# Designing a minibinder against FosB

A tryptophan, with its broad indole ring, is the most distinctive residue of the largely helical site considered here. The target is the metallothiol transferase FosB from Staphylococcus epidermidis, and the binder is a 91-residue miniprotein. All structures and binding effects described here come from computation, and none has been measured.

Target sequence: MIKGINHITYSVSNIAKSIEFYRDILGADILVEGETSAYFNLGGIWLALNEEKNIPRSEIKYSYTHIAFTISDNDFEDWYIWLKENEVNILEGRDRDIRDKKSIYFTDLDGHKLELHTGSLEDRLSYYKEAKPHMNFYI

Starting design: GEAARRRQLVGAFVYQMGALLARRAEREGLALPSVLLILRLINKHRERHADEVAGTAVDAPSPLTGLPAPRIDEAALAPVLDRLQDEVRRQ

The predicted pose of the binder on its target:
């Protein structure tokens, strides 16, 4: 039986700069630091960084693939201002209904897409069961 | 070894300070930018601060391994957090 996410691994071009991003901008807890690697606790997830200096990275920008972390609704504006003041690459959002809840989409230094989201799966299911009854709901 | 023990102590310092800060932030209503700036300062000087409080550390079972790992007396952490909060207020 799968019991959950064990960890996430990102390939980064500069380990020192990526440690500063995750630790000092996102507030991740650094757990292990090596010469070319680092482990964090970020929002209760083990995040691993591995340095790979000379690989192609352009494909990352062509997909919607991302990781979303939960933030409280009360912190949304403060997070947005904080990320903007630290010159984080904030991406354009999609058109949203108020019931979609709020999101900030952004990237790390290597283009890995990240999201801070104020909603839950329960919020989304409640909205979609009413607004999108054509979908198949097993929960 | 001494180096491995010191790294564990620094890790315990950062973790315990983060937990203390989270409780204090909730209790006192600290703004998120202030919390994140304090976390940045905790990490920036983590070795120096951990050395400052090292004499209060005792071994306790690690929740991860069950083996002895350093745990710093929380009463020693509070003055460090007070100084870091004051530093952020002056900025």
């Amino acid at each position: 039986m799968i019991k959950g996410i064990n960890h996430i691994t990102y390939s980064v071009s500069n380990i020192a700069k990526s440690i500063e991003f995750y630790r000092d901008i996102l507030g991740a807890d650094i757990l292990v630091e090596g010469e070319t690697s680092a482990y964090f606790n970020l929002g209760g997830i083990w995040l691993a960084l591995n340095e790979e200096k000379n690989i192609p990275r352009s494909e990352i920008k062509y997909s919607y693939t991302h990781i979303a972390f939960t933030i409280s609704d009360n912190d949304f504006e403060d997070w947005y201002i904080w990320l903007k003041e630290n010159e984080v690459n904030i991406l354009e959002g999609r058109d949203r209904d108020i019931r979609d809840k709020k999101s900030i989409y952004f990237t790390d230094l290597d283009g890995h897409k990240l999201e801070l989201h104020t909603g839950s799966l329960e919020d989304r299911l409640s909205y979609y069961k009413e607004a999108k009854p054509h979908m198949n709901f097993y929960i | 070894g001494e180096a491995a023990r010191r790294r564990q102590l620094v890790g315990a310092f950062v973790y315990q300070m983060g937990a203390l800060l989270a409780r204090r932030a909730e209790r006192e209503g600290l703004a998120l930018p202030s919390v994140l700036l304090i976390l940045r300062l905790i990490n920036k000087h983590r070795e120096r601060h951990a050395d400052e409080v090292a004499g209060t550390a005792v071994d306790a079972p690690s929740p991860l391994t069950g083996l002895p790992a350093p745990r710093i007396d929380e009463a020693a952490l509070a003055p460090v957090l007070d100084r870091l909060q004051d530093e952020v207020r002056r900025q």

Each mutant is made from the best design so far and compared with it. Mutations are always in the binder.

1. What happens when Leu32 goes to Tyr, Pro33 to Leu and Asn43 to Asp? All three sit in helix 2, with no known contacts because the starting design cannot be placed reliably on the target. Predicted affinity falls. The mutant has no dependable placement either, so contacts offer no explanation, and the starting design stays.

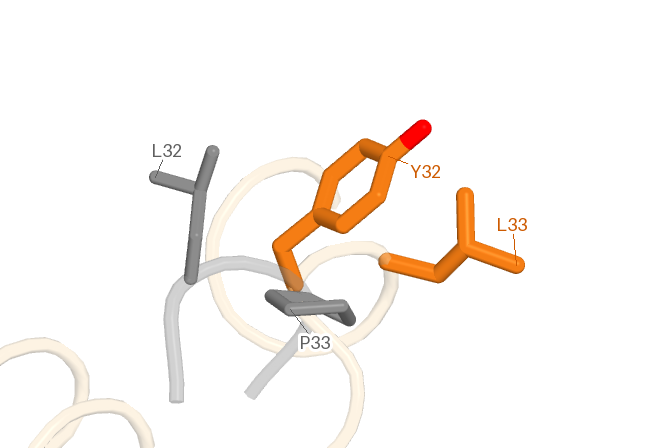
Leu32 to Tyr and Pro33 to Leu, with the old binder laid onto the new pose; old side chains are gray, new ones orange and target residues blue, though none is close enough to draw here. Dashes in these pictures mark polar contacts in a single prediction; the text counts only contacts that most of the models share.

2. What does Pro33 to Ile do alone? The proline has no assignable partner on the target. This mutant is a poorer predicted binder and is set aside. Replacing proline often steadies a helix, but the binding mode remains uncertain and the loss is unexplained.

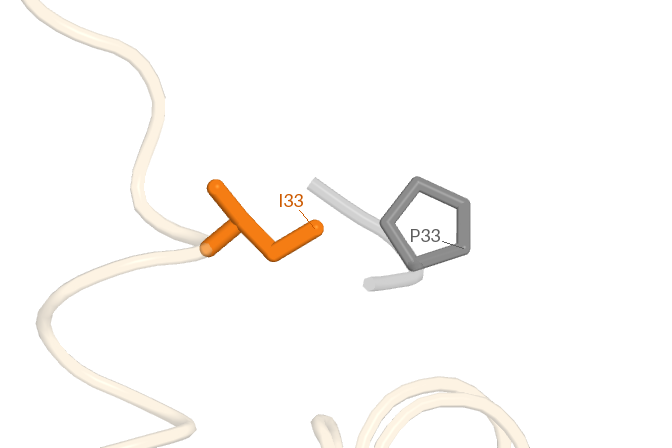
Pro33 to Ile, with the old binder laid onto the new pose and no target residue near enough to draw.

3. How do Leu32 to Tyr, Leu36 to Trp and Asn43 to Asp fare together? None of these helix 2 residues has defined contacts yet. The mutant underperforms the starting design in silico and is dropped. It finds no clear position on the target, and no single mutation can be blamed.

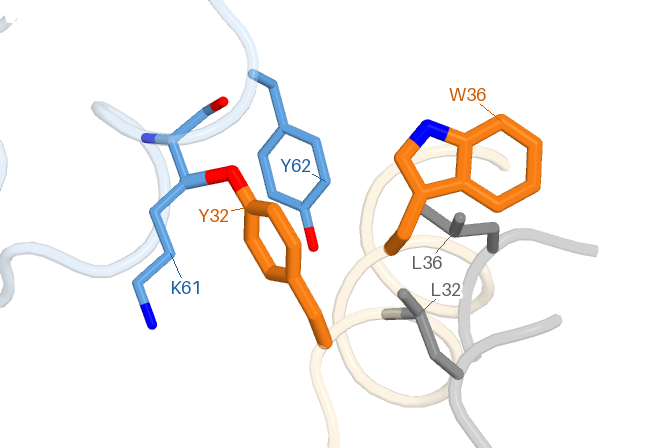
Leu32 to Tyr and Leu36 to Trp, with the old binder laid onto the new pose near target Lys61 and Tyr62.

4. What follows from Leu37 to Lys? This helix 2 leucine also lacks an established partner. Predicted affinity rises, and the mutant becomes the best design so far. The binder now has a credible placement, with Lys37 resting against target Trp82. Lysine's long hydrocarbon stem can lie along an indole while its charge stays in water, though this contact alone does not explain its advantage over leucine.

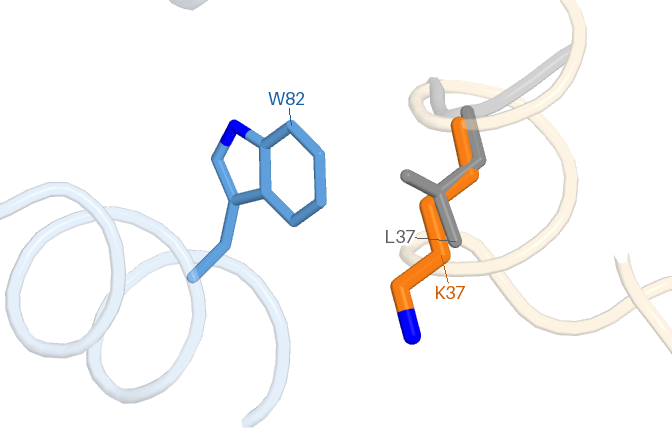
Leu37 to Lys beside target Trp82.

5. What is the effect of Arg40 to Tyr? From helix 2, the arginine lies against target Asp24 and Trp82 and hydrogen bonds to Asn86 and the backbone of Asp24. Predicted binding is greatly reduced, so Arg40 stays. The mutant can no longer be placed reliably, probably because a rigid phenol cannot replace arginine's flexible reach and spread of hydrogen bond donors.

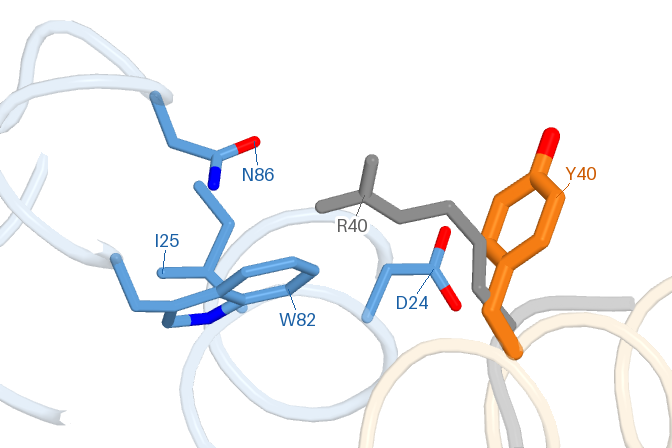
Arg40 to Tyr with target Asp24, Ile25, Trp82 and Asn86.

6. How does Arg46 to Lys compare? This helix 2 arginine forms a salt bridge with target Glu33 but also sits near the like charge of target Arg23. Predicted binding is essentially unchanged, and the mutation is not kept. Lys46 loses the bridge and remains near Arg23, which suggests that the bridge contributes little.

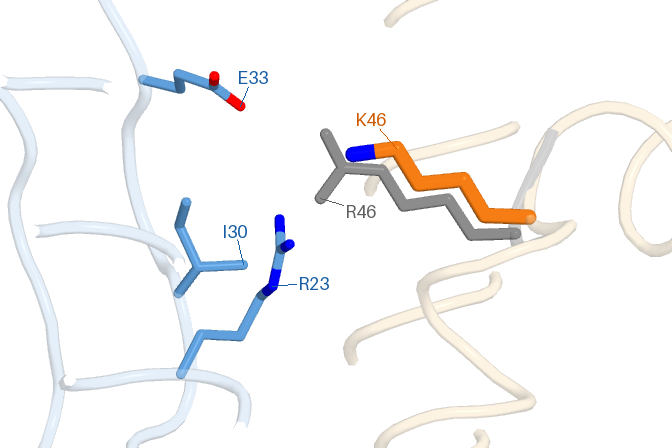
Arg46 to Lys with target Arg23, Ile30 and Glu33.

7. What comes of Leu36 to Tyr? The leucine nestles against target Trp79 and Trp82. The mutant is predicted to bind far more weakly and is discarded. Its position on the target becomes uncertain, perhaps because tyrosine is too long, or too polar at its tip, for the space beside the indoles.

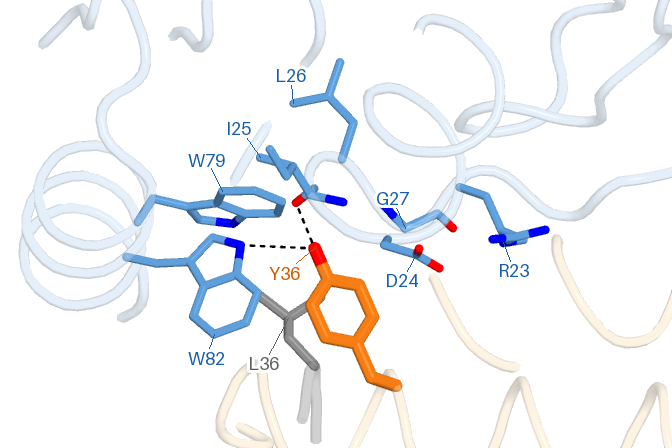
Leu36 to Tyr with target Arg23 through Gly27, Trp79 and Trp82.

8. What if Gly18 goes to Asn, Pro33 to Ile and Asn43 to Trp? Gly18, in helix 1, has no lasting target contact, while Pro33 touches target Asp78 and Asn43 touches target Arg23. Predicted affinity rises sharply, and all three mutations are carried forward. Asn18 hydrogen bonds to target Asp29, Ile33 reaches Trp82 as well as Asp78, and Trp43 covers target Arg23 and Ile30. Binder Arg46 loses both its salt bridge and its closeness to Arg23. Broader nonpolar contact and the new hydrogen bond plausibly explain the gain, but the credit cannot be divided. Ile33 alone lowered predicted affinity in the starting design, so its value may depend on its surroundings.

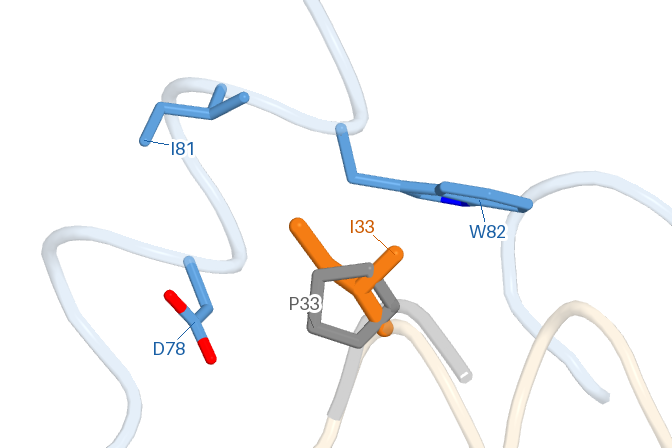
Pro33 to Ile with target Asp78, Ile81 and Trp82.

9. How does the design respond to Ala31 to Ser and Leu39 to Lys? Ala31 lies in a loop without a steady partner, and Leu39, in helix 2, only grazes target Gly27. The mutant is a better predicted binder, and both mutations are kept. Ser31 gains no partner, whereas Lys39 settles against Gly27 and forms a salt bridge with target Asp29, against which binder Asn18 now also rests. The charge pairing is the likelier cause, although it is not tested alone.

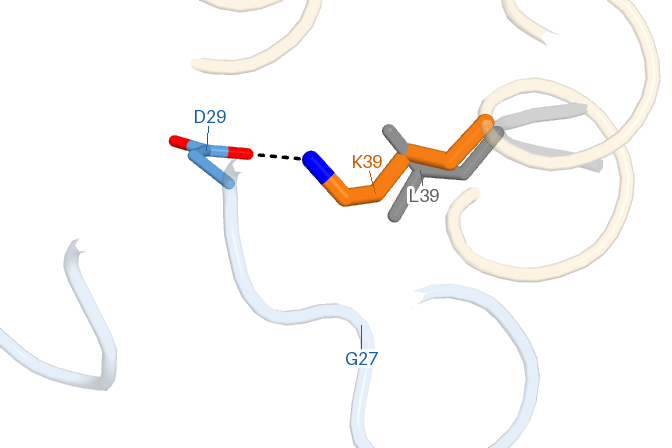
Leu39 to Lys with target Gly27 and Asp29.

10. What do Ile33 to Leu and Lys37 to Leu do together? Both old residues touch target Trp82, and Ile33 also meets Asp78. Predicted affinity holds about level, so Ile33 and Lys37 remain. Both leucines still reach Trp82, but position 33 leaves Asp78 and binder Leu32 leaves target Asp75. In this more developed interface, a positive charge at position 37 appears dispensable.

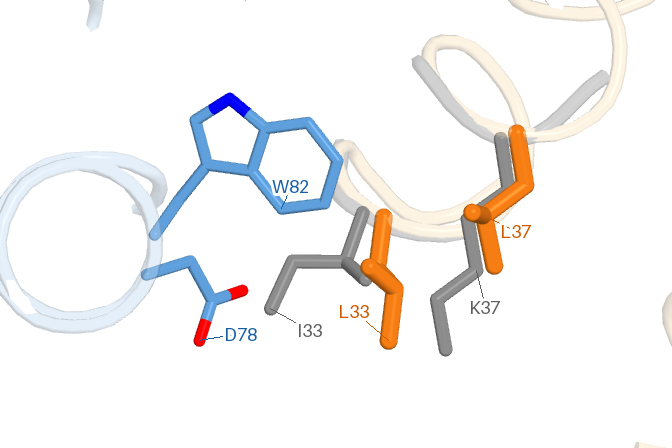
Ile33 to Leu and Lys37 to Leu with target Asp78 and Trp82.

11. What happens with Leu36 to Asp? The leucine still lies against target Trp79 and Trp82. Predicted affinity falls steeply, and Leu36 is retained. No trustworthy binding mode remains. A short carboxylate would be costly to strip of water beside these rings, and it probably cannot supply leucine's nonpolar contact.

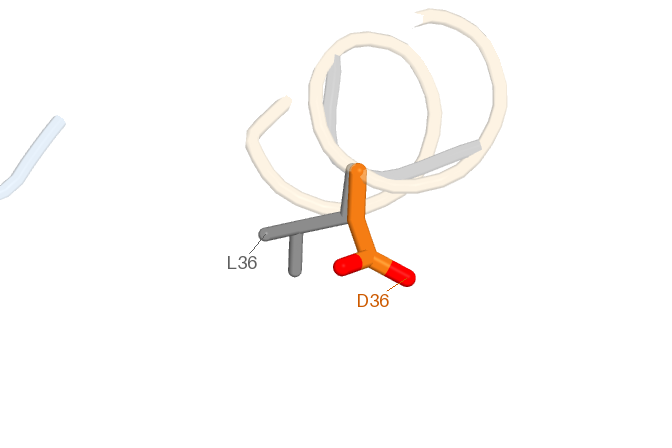
Leu36 to Asp, with the old binder laid onto the new pose and no target residue close enough to show.

12. Where do Leu32 to Tyr and Lys39 to Ser lead? Leu32 touches target Asp75, Asp78 and Trp79, while Lys39 meets Gly27 and pairs with Asp29. This mutant is a far poorer predicted binder and is dropped. Tyr32 keeps only Trp79, Ser39 has no stable contact, and binder Asn18 no longer packs against Asp29. Binder Ile33 gains Trp79 and Leu36 gains Gly27. The missing salt bridge, the bulkier residue at 32, or both may be responsible.

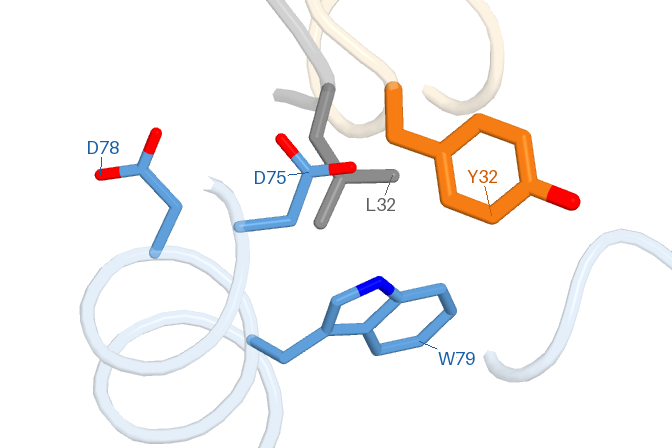
Leu32 to Tyr with target Asp75, Asp78 and Trp79.

13. What results from Leu32 to Glu, Lys39 to Tyr and Arg40 to Trp? On the target, Leu32 meets Asp75, Asp78 and Trp79, Lys39 meets Gly27 and Asp29, and Arg40 meets Asp24, Trp82 and Asn86. The mutant underperforms by a wide margin in silico and is not kept. Its placement is unreliable, and each mutation is suspect: glutamate brings negative charge toward aspartates, tyrosine gives up a salt bridge, and tryptophan lacks arginine's guanidinium group.

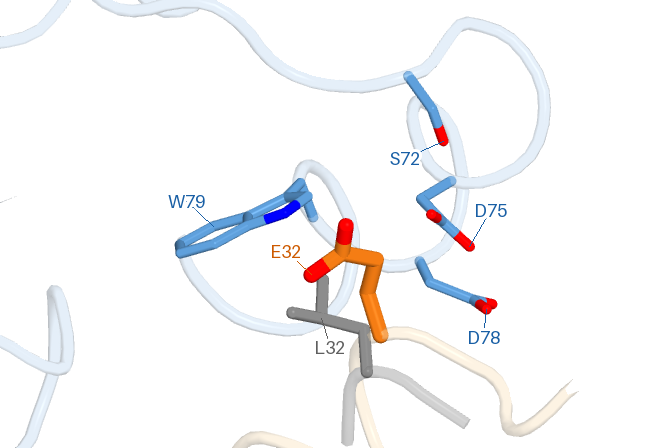
Leu32 to Glu with target Ser72, Asp75, Asp78 and Trp79.

14. How does Leu32 to Val fare alone? The leucine spans target Asp75, Asp78 and Trp79. Predicted binding is slightly improved, making this the best design so far. Val32 keeps Asp75 and Trp79 but lets go of Asp78. A smaller nonpolar side chain may fit this acidic edge a little more comfortably.

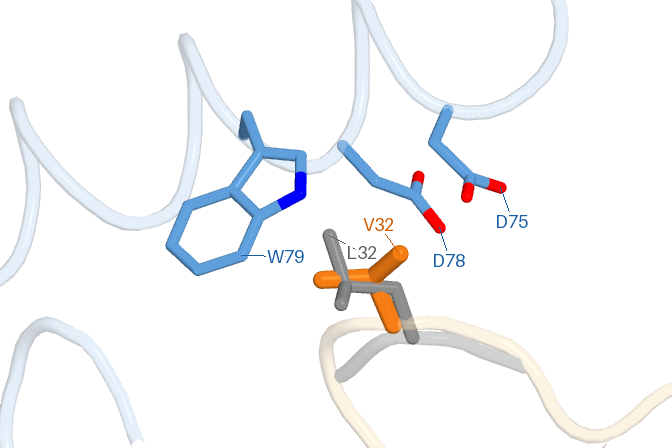
Leu32 to Val with target Asp75, Asp78 and Trp79.

15. What about Ile33 to Leu, Thr56 to Ser and Asp59 to Ile? Ile33 rests on target Asp78 and Trp82, while Thr56 in helix 2 and Asp59 in strand 1 have no persistent target contact. Predicted affinity hardly moves, and the mutations are not adopted. Leu33 keeps the same partners, and Ser56 and Ile59 gain none. Binder Tyr15 now touches target Leu31, and binder Arg40 loses its packing against Asp24. Position 33 seems to accept either branched side chain.

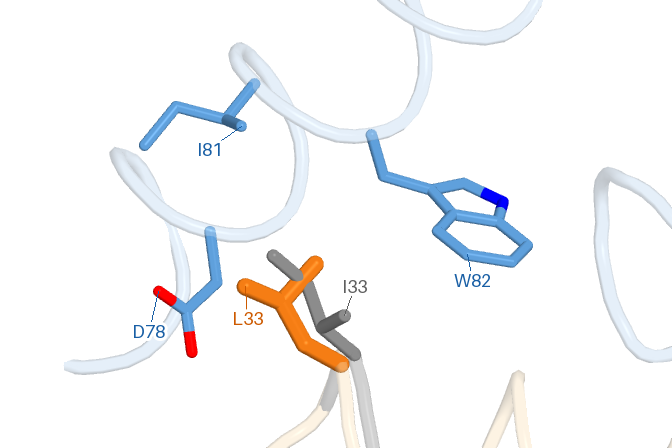
Ile33 to Leu with target Asp78, Ile81 and Trp82.

16. What is the effect of Ile33 to Lys with Leu36 to Asn? Ile33 contacts target Asp78 and Trp82, and Leu36 contacts Trp79 and Trp82. The mutant is predicted to bind much more weakly and is rejected. Lys33 keeps Trp82 and forms a salt bridge with target Glu85, while Asn36 retains only Trp82. Binder Val32 gains contact with Asp78 and Trp82, including a backbone hydrogen bond to Asp78, and binder Lys37 leaves Trp82. A polar residue at 36 is a likely cause, given the earlier results there, but Lys33 may contribute.

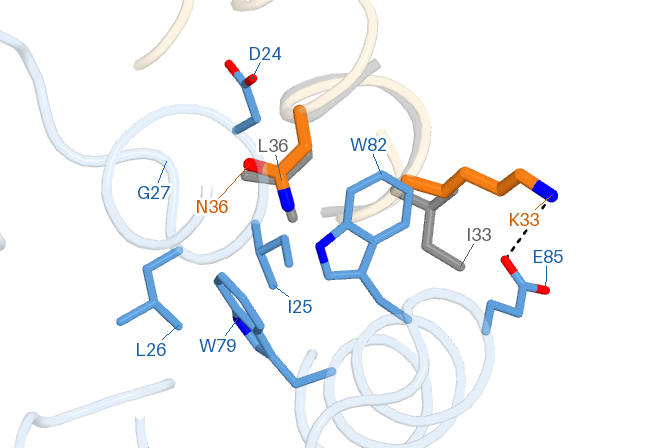
Leu36 to Asn and Ile33 to Lys with target Asp24 through Gly27, Trp79, Trp82 and Glu85.

The best design overall is mutant 14, which differs from the start by Asn18, Ser31, Val32, Ile33, Lys37, Lys39 and Trp43. It is predicted to bind far more tightly than the starting design, and its interface is modelled with confidence.

Final design: GEAARRRQLVGAFVYQMNALLARRAEREGLSVISVLKIKRLIWKHRERHADEVAGTAVDAPSPLTGLPAPRIDEAALAPVLDRLQDEVRRQ

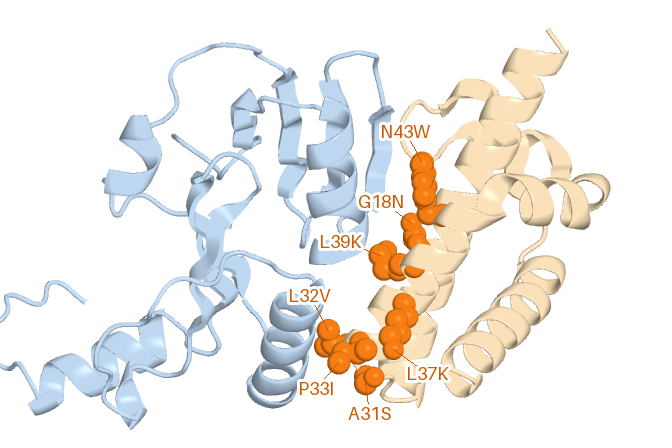
The whole final complex, with the target pale blue, the binder pale orange and side chains that differ from the start as orange spheres.

The predictions favor a helix that lays aliphatic side chains against target Trp79 and Trp82. Leucine is preferred at binder position 36, valine slightly over leucine at 32, and isoleucine or leucine at 33. Position 37 also lies on Trp82, where lysine improves the early design's predicted binding and leucine appears tolerated later.

Around this core, they favor Arg40 hydrogen bonding to target Asn86 and the Asp24 backbone. Lys39 and Asn18 facing target Asp29, and Trp43 over target Arg23 and Ile30, are supported too, though only in combination with other mutations. The predictions argue against tyrosine or small polar residues at 36 and aromatic replacements for Arg40. With less certainty, they also disfavor a bulky or acidic residue at 32 and the loss of positive charge at 39.